The target was the bacterial large ribosomal subunit protein uL22.

Target sequence: MGDAAGAFAVARFVRVTPQKARRVGDLVRGMDTQEALAILQFAPQAVASNFYKLVESAVANAVTTEGLDASDLVISTLLVEEGPTMKRWRPRAKGSASRILKRTSHLTVVVQPSADVPQSRKNTKKGGR

Starting antibody Fv: VH: QVQLQQSGAELSKPGASVKMSCKASGYTFTDGQMHWIKQRPGQGLEWIGYIRPRSGNTEYNQNFKDKATLTADKSSSTAYMELSSLTSEDSAVYYCARQELVLDYWGQGTTLTVSS VL: DIQLTQSPSSLAVSAGDNVTMSCKSSQSDDLGDLLLLLLAWYQQKPGQSPKLLIYWGSTRYSGVPDRFTGSGSGTDFTLTISRVQVEDLAIYYCHQRTKLSTFGGGTKLEIK

The predicted pose of the binder on its target:
């Protein structure tokens, strides 16, 4: 396989639950980056803005580092990994304190030229089990 | 300005194959995707798949993976769809439609009649 | 994958009436307004190719009269046509793009 053309971007410790991140990630996985950016730009959810910045960064890396054409890039890989649960301590007005648990995610976006993306083929009929 | 000109009507027999074309003009053919949509008489729209003309990469509706083959010729700015093993169920109008962000330009349609 | 269910399948109204037709996605509604941004509406007049009316849920395509309005919440989407005119006789399709593209079954609008 040698040198795979493409680029990636990673965001660690993002304050979004893995479940929320995966729902958005599943919708844009495999999209052309131009299409994904247009959709993510207008969505009000915070997780959409996290993916927008990641896709934008991965595209910029591909153009700058690999000399790739931005108009030919697709989101070839999108990973959502569970990060640590962060504990925050917040004083209350009456001198007591409470604990807030914040789940986090690690997000990875890989972009590649469309020619390098694996084709979806029916020959892989054994993948169901 | 953007135009998608599809090839003319086809009359075919069961078991044969047919290849129809969609010639693009008024935009950069290698940007975005070319989609194909089936519409049987009196029926709704059914998405077949798309091709990225730049790379030749395709995605198909599962129902059409064994029926349709999408190709593109960058030098002529023309997308093609070949339908194989024709049956009467394949008699329909077939549209091409381009997508950069949305399916905003559609061809006029190619009517295929498969007669027994 | 995604299924889009349109209702009603047909309706007949008088010119000047307001009409509303719906499209419902089988997608989970926990994505909120992102689902609306994936939705488009198409008009197909008899003997013609479909034409884009509304994209990103509520944005009118160039040349579409302002009497066509798209809206939605969660997985429920609506096309409203105010002051229906005779030339609005058509079948209206919703379309949603996710990993793959899907069209709804259509709503046929007839003018009495």
């Amino acid at each position: 396989m040698g040198d795979a053309a493409g680029a990636f971007a990673v965001a660690r410790f993002v304050r979004v639950t893995p479940q929320k991140a995966r729902r958005v990630g599943d919708l844009v996985r495999g999209m052309d980056t131009q299409e994904a950016l247009a959709i993510l730009q207008f969505a009000p959810q915070a997780v959409a803005s996290n993916f927008y910045k990641l896709v934008e960064s991965a595209v910029a890396n591909a153009v700058t580092t690999e000399g790739l054409d931005a108009s030919d890039l697709v989101i070839s890989t999108l990973l959502v990994e569970e990060g640590p649960t962060m504990k925050r301590w917040r004083p209350r007005a009456k001198g007591s304190a409470s604990r807030i648990l914040k789940r986090t995610s690690h997000l990875t976006v890989v972009v590649q030229p469309s020619a390098d993306v694996p084709q979806s083929r029916k020959n892989t009929k054994k993948g169901g089990r | 300005q953007v135009q998608l000109q599809q090839s003319g009507a086809e009359l075919s027999k069961p078991g044969a194959s047919v290849k129809m074309s969609c010639k693009a003009s008024g935009y950069t053919f290698t940007d975005g995707q070319m989609h194909w949509i089936k519409q049987r008489p009196g029926q709704g729209l059914e998405w077949i798949g798309y091709i990225r003309p730049r790379s030749g990469n395709t995605e198909y509706n599962q129902n059409f993976k064994d029926k349709a083959t999408l190709t593109a010729d960058k030098s002529s700015s023309t997308a093609y769809m070949e339908l194989s093993s024709l049956t009467s169920e394949d008699s329909a109008v077939y549209y091409c439609a381009r997508q950069e962000l949305v399916l905003d330009y559609w061809g006029q349609g190619t009517t295929l009649t498969v007669s027994s | 994958d995604i299924q889009l269910t349109q209702s009603p399948s047909s309706l007949a109204v008088s010119a000047g009436d307001n009409v509303t037709m719906s499209c419902k996605s089988s997608q989970s509604d926990d994505l909120g307004d992102l689902l609306l941004l994936l939705l488009a509406w198409y008009q197909q007049k008899p003997g013609q190719s479909p034409k884009l009316l509304i994209y990103w849920g509520s944005t009118r395509y160039s040349g579409v009269p302002d009497r066509f309005t798209g809206s939605g919440s969660g997985t429920d989407f609506t096309l409203t046509i105010s002051r229906v005119q005779v030339e609005d006789l058509a079948i209206y399709y919703c379309h949603q793009r996710t990993k793959l593209s899907t069209f709804g079954g259509g709503t046929k609008l007839e003018i009495k």

All structures and effects on binding described here were computed, and none has been tested by experiment.

The first step combined N57S and L103I in the heavy chain (HC) with S28D in the light chain (LC), each chain numbered sequentially, and was predicted to boost binding. In CDR-L1, LC Ser28 had only grazed target Arg23, whereas the negatively charged Asp formed a salt bridge with it. In CDR-H2, HC Ser57 gave up Asn's hydrogen bond to the target Ser114 backbone, while HC 103 made no lasting contact either way. The salt bridge may explain the gain, though it was not tested alone. This design became the template.

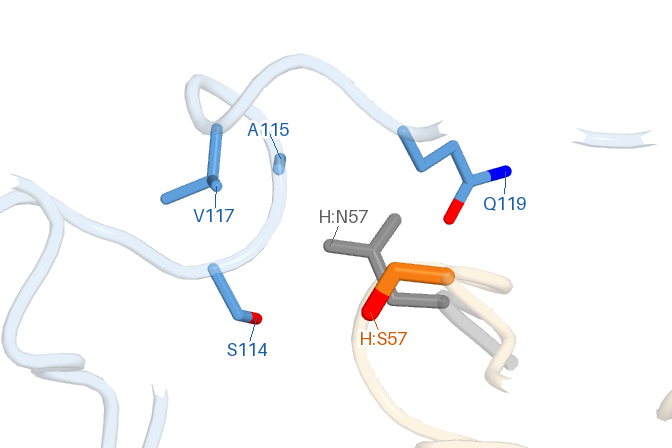
HC N57S beside target Ser114 and Gln119, with the old side chain gray, the new one orange and target residues blue. These views use one predicted model apiece and draw its polar contacts as dashes; the text goes by what most predictions agree on, which may be fewer bonds.

Step 2, HC I103P in CDR-H3, left predicted binding about the same. Neither Ile nor Pro engaged the target steadily, and the template kept Ile.

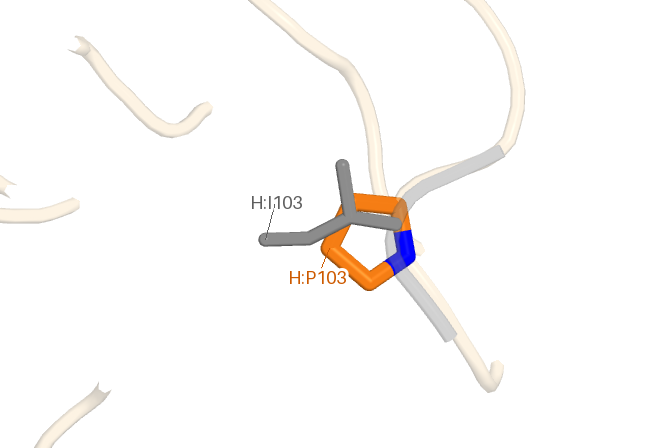
HC I103P, with no target residue near enough to show.

Step 3 brought LC L34Y, L38I and K99N, which together were predicted to diminish binding sharply. In CDR-L1, LC Tyr34 lost Leu's contact with target Val24, and LC Ile38 held target Ile39 but let go of Leu27. The antibody shifted, and LC Leu31 lost its hold on target Leu27 and Gln45. LC Asn99 in CDR-L3 gained contact with target Gly30, but a poorer fit on the hydrophobic helical surface probably outweighed that. The changes were dropped.

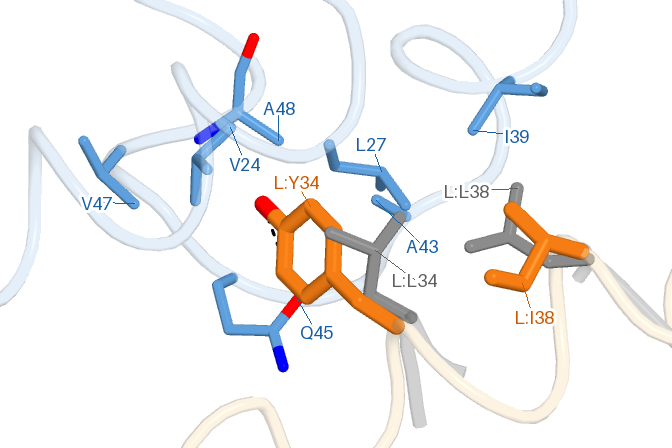
LC L34Y and L38I near target Val24, Leu27 and Ile39.

In step 4, HC S57Y and LC R97Q were predicted to diminish binding greatly. HC Tyr57 settled against target Val117 and Gln119, but in CDR-L3, neutral LC Gln97 lost the salt bridge that Arg had made with target Glu35. The missing charge was the likelier cause, although the pairing left that unproven. Neither change was kept.

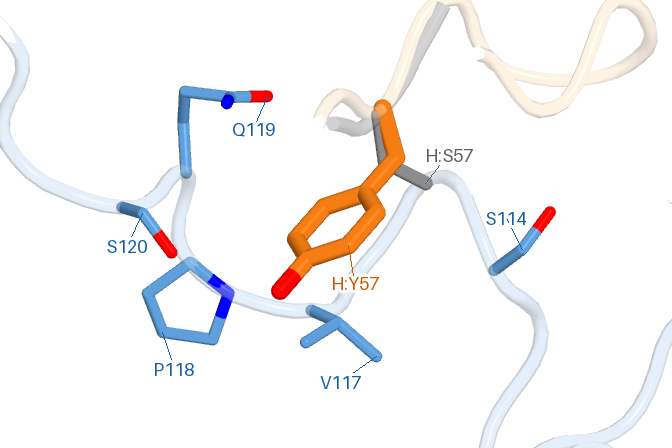
HC S57Y beside target Val117 and Gln119.

Step 5 paired LC L38F with LC S58T and was predicted to boost binding. LC Phe38 retained Leu's contacts with target Leu27 and Ile39 and also reached Met31. LC 58 in CDR-L2 had no steady contact before or after, so the gain plausibly came from the larger ring filling the hydrophobic patch. Elsewhere, HC Thr58 lost a backbone hydrogen bond to target Gln119, and LC Leu31 slipped off target Leu27. Both changes entered the template.

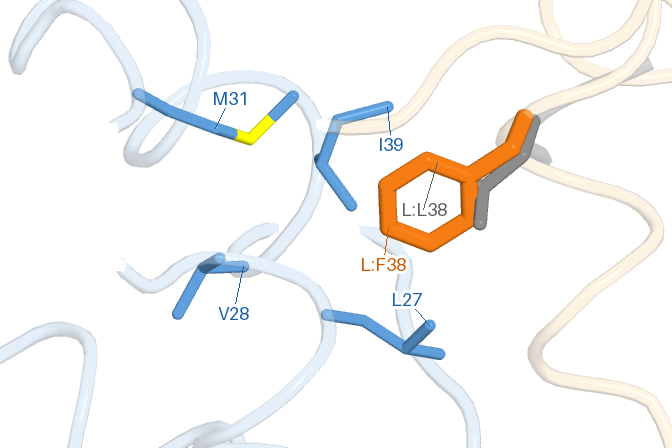
LC L38F among target Leu27, Val28, Met31 and Ile39.

LC D33T, in step 6, made no real difference to predicted binding. Asp and Thr alike only brushed target Pro44 and Gln45, suggesting that this CDR-L1 charge mattered little. Asp stayed.

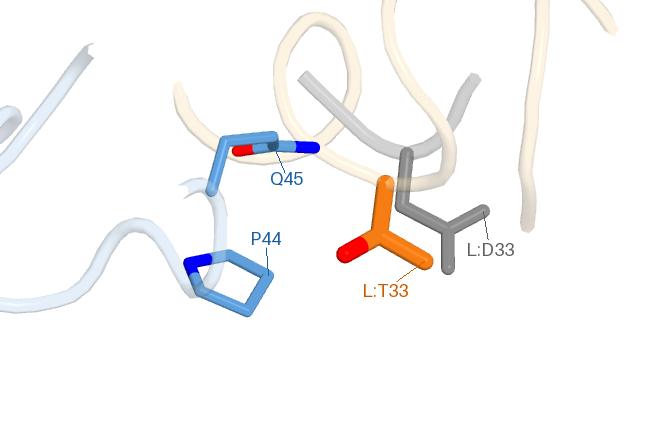
LC D33T next to target Pro44 and Gln45.

Step 7 tried HC S55T in CDR-H2, which was predicted to diminish binding. Thr preserved the hydrogen bond to target Ser114 and the contact with Ala115, but no longer nestled against Ser114. HC Thr58 regained its bond to target Gln119, while HC Leu101 lost contact with target Gln34. The extra methyl group may have disturbed a close fit, and the template kept Ser.

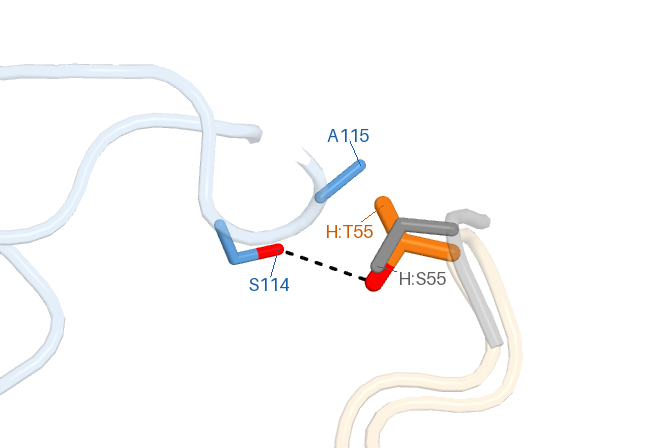
HC S55T beside target Ser114 and Ala115.

HC L101P, LC D30S and LC L31I came together in step 8 and were predicted to diminish binding severely. In the template, HC Leu101 in CDR-H3 lay against target Gln34 and Ala38, LC Asp30 formed a salt bridge with target Arg23, and LC Leu31 leaned on that same arginine. The variant could not be placed reliably, so its contacts were unknown. Lost charge or altered loop shapes could have been responsible, and all three changes were discarded.

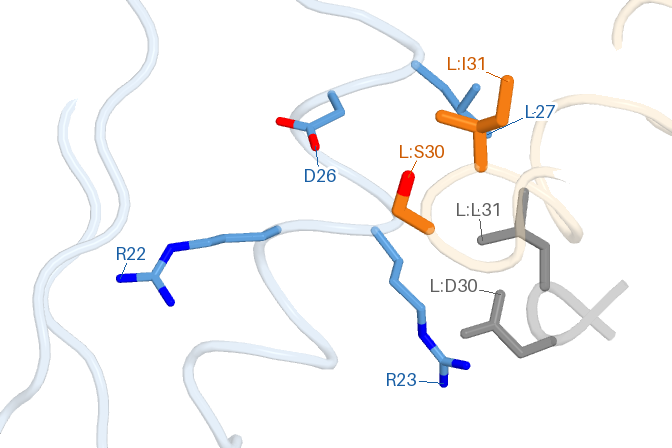
LC L31I and D30S laid onto the earlier design's pose, near target Arg23 and Leu27.

Step 9 combined HC Q99N with LC T58S and T98Y, a set predicted to diminish binding greatly. HC Gln99 in CDR-H3 had hydrogen-bonded to target Glu35, and LC Thr98 in CDR-L3 had rested on target Leu27, while LC Thr58 had no stable partner. Asn may have been too short or Tyr too bulky, but no trustworthy model of the complex emerged to settle it. The template stood.

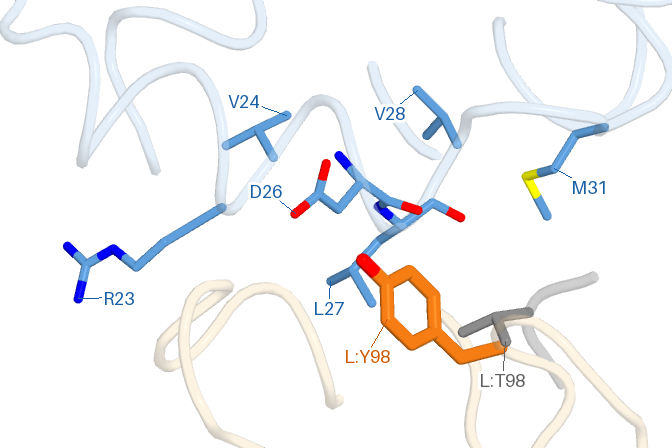
LC T98Y overlaid on the earlier pose, near target Asp26, Leu27 and Met31.

With HC D31E in step 10, predicted binding was essentially unchanged. Asp in this CDR-H1 position had only skimmed target Ser71, and Glu made no lasting contact, so little was at stake. Asp remained.

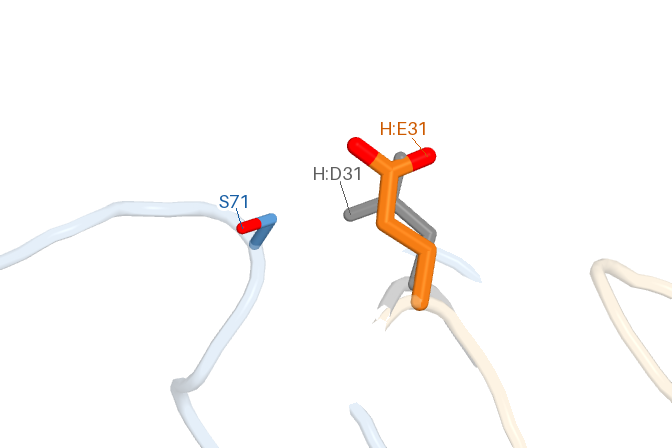
HC D31E near target Ser71.

Step 11, LC R97K, was predicted to boost binding. Lys formed a salt bridge with target Glu35 just as Arg had, so the contacts did not explain the gain. The result did fit the suggestion from step 4 that a positive charge suited this position. Lys joined the template.

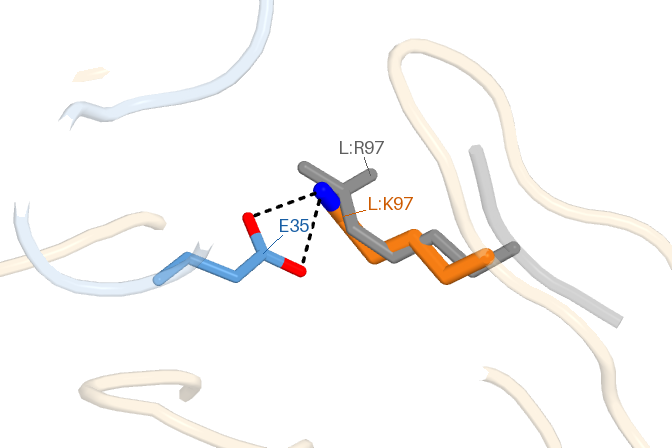
LC R97K beside target Glu35.

In step 12, LC D28E and D30H were predicted to diminish binding steeply, and the template stayed as it was. By then LC Asp28 only grazed target Arg23, while LC Asp30 held a salt bridge to it. The variant had no dependable placement, but replacing that acid with a mostly neutral His was a reasonable suspect.

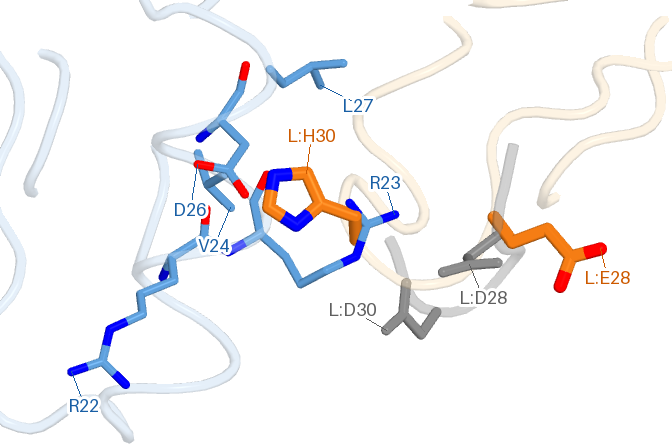
LC D30H and D28E superimposed on the earlier pose, near target Arg22 and Arg23.

Step 13 joined HC S57R to LC L31S and was predicted to diminish binding greatly. HC Arg57 added hydrogen bonds to target Gln119 and the backbone of Val117 and Pro118, and HC Arg54 gained a salt bridge with target Asp72. However, LC Ser31 lost Leu's packing against target Arg23 and its backbone hydrogen bond to Gln45, and LC Lys99 left target Gly30. The new polar contacts apparently could not make up for these losses. Neither change was retained.

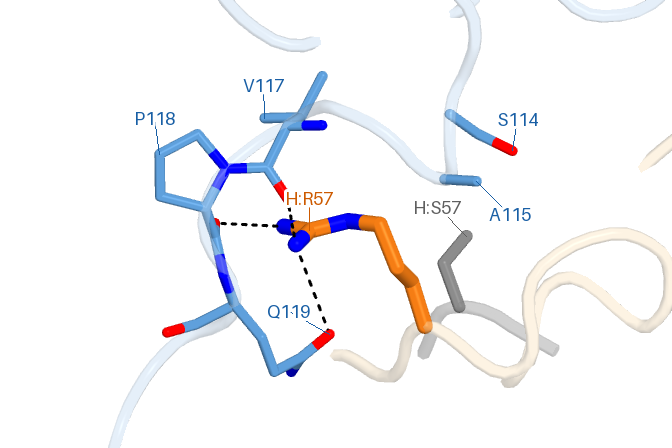
HC S57R alongside target Val117, Pro118 and Gln119.

Step 14 tested LC L31F, and predicted binding held roughly level. Phe preserved Leu's contacts with target Arg23 and Gln45 and extended to Val24 and Leu27. A larger hydrophobic side chain thus seemed acceptable without being an advantage, and Leu stayed.

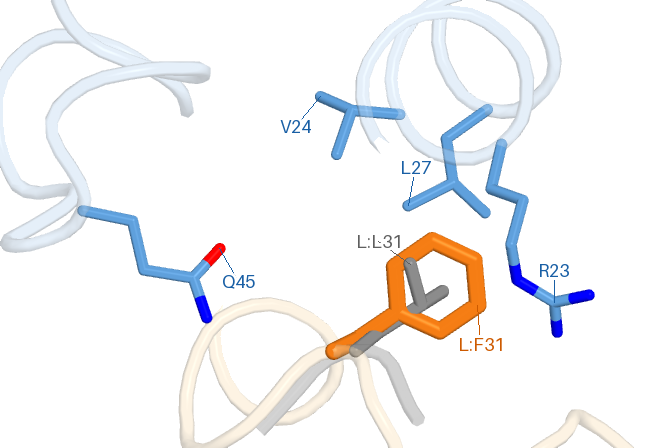
LC L31F among target Arg23, Val24, Leu27 and Gln45.

LC F38Y and K99D, in step 15, were predicted to diminish binding sharply and were set aside. LC Phe38 had sat against target Leu27, Met31 and Ile39, and LC Lys99 against target Gly30. Burying a hydroxyl in that nonpolar patch could have been costly, as could the charge reversal, but the modeled complex was too uncertain to show either.

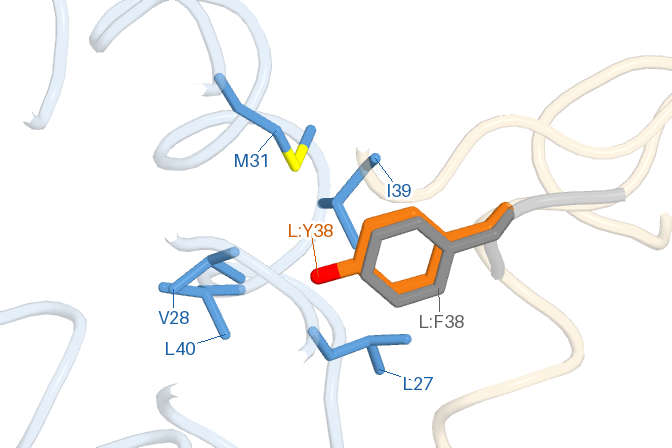
LC F38Y laid onto the earlier pose, among target Leu27, Met31 and Ile39.

Step 16 introduced HC R52K and LC L31Y, which were predicted to diminish binding severely. HC Arg52 in CDR-H2 had formed a salt bridge with target Asp32 and touched Ser114, while LC Leu31 had engaged target Arg23 and Gln45. No reliable bound arrangement was found. Lys may have lacked Arg's reach, or Tyr's hydroxyl may have been unwelcome where Phe was tolerated. Both changes were dropped.

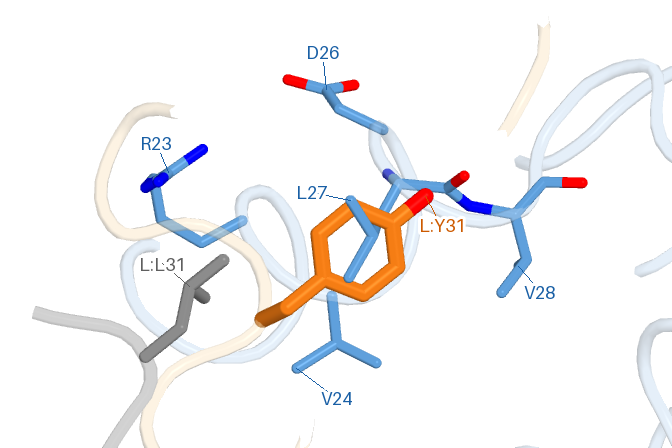
LC L31Y overlaid on the earlier pose, near target Arg23, Val24 and Leu27.

In step 17, HC S57L had little effect on predicted binding. Ser had contacted target Gln119, and Leu also reached Ser114 and Val117. Meanwhile HC Arg54 lost a hydrogen bond to target Ser71, and LC Phe38 traded target Met31 for Val28. The extra packing brought no net benefit, and the template kept Ser.

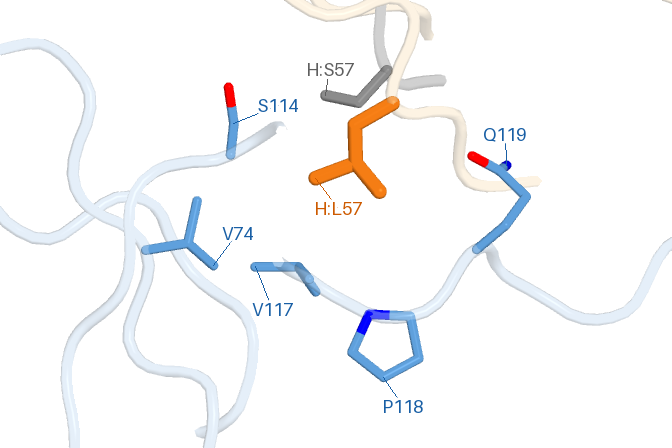
HC S57L beside target Ser114, Val117 and Gln119.

The best design overall was the template from step 11. Together, its HC N57S and L103I and its LC S28D, L38F, S58T and R97K were predicted to boost binding greatly over the start, with a confidently modeled interface.

Final sequence: VH: QVQLQQSGAELSKPGASVKMSCKASGYTFTDGQMHWIKQRPGQGLEWIGYIRPRSGSTEYNQNFKDKATLTADKSSSTAYMELSSLTSEDSAVYYCARQELVIDYWGQGTTLTVSS VL: DIQLTQSPSSLAVSAGDNVTMSCKSSQDDDLGDLLLLFLAWYQQKPGQSPKLLIYWGTTRYSGVPDRFTGSGSGTDFTLTISRVQVEDLAIYYCHQKTKLSTFGGGTKLEIK

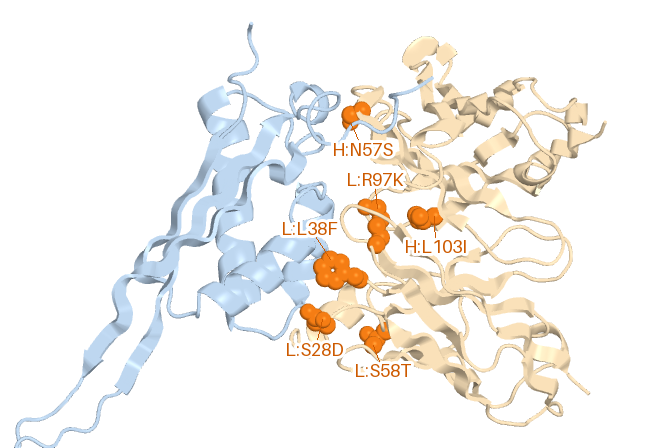
The final complex, with the target pale blue, the antibody pale orange and side chains that differ from the start as orange spheres.

Against this target, the predictions favored hydrophobic coverage of the helical surface around Val24, Leu27, Met31, Ile39 and Phe42. LC Leu34, Leu35, Leu37, Phe38 and Trp56 supplied it, and nearby LC 31 did about equally well with Leu or Phe. They also favored complementary charges around that patch: LC Asp30 for target Arg23, HC Arg52 for target Asp32, and a positive LC 97, preferably Lys, for target Glu35. At HC 55, small Ser suited target Ser114 and Ala115 better than Thr.

The predictions disfavored designs that removed those charges or put polar groups at LC 31, 34 or 38, although that evidence came from combined changes. Single changes at the loosely engaged HC 31, HC 103 and LC 33 offered little, as did extra hydrophobic bulk at HC 57. The favored binder kept a well-fitted nonpolar center with its surrounding salt bridges intact.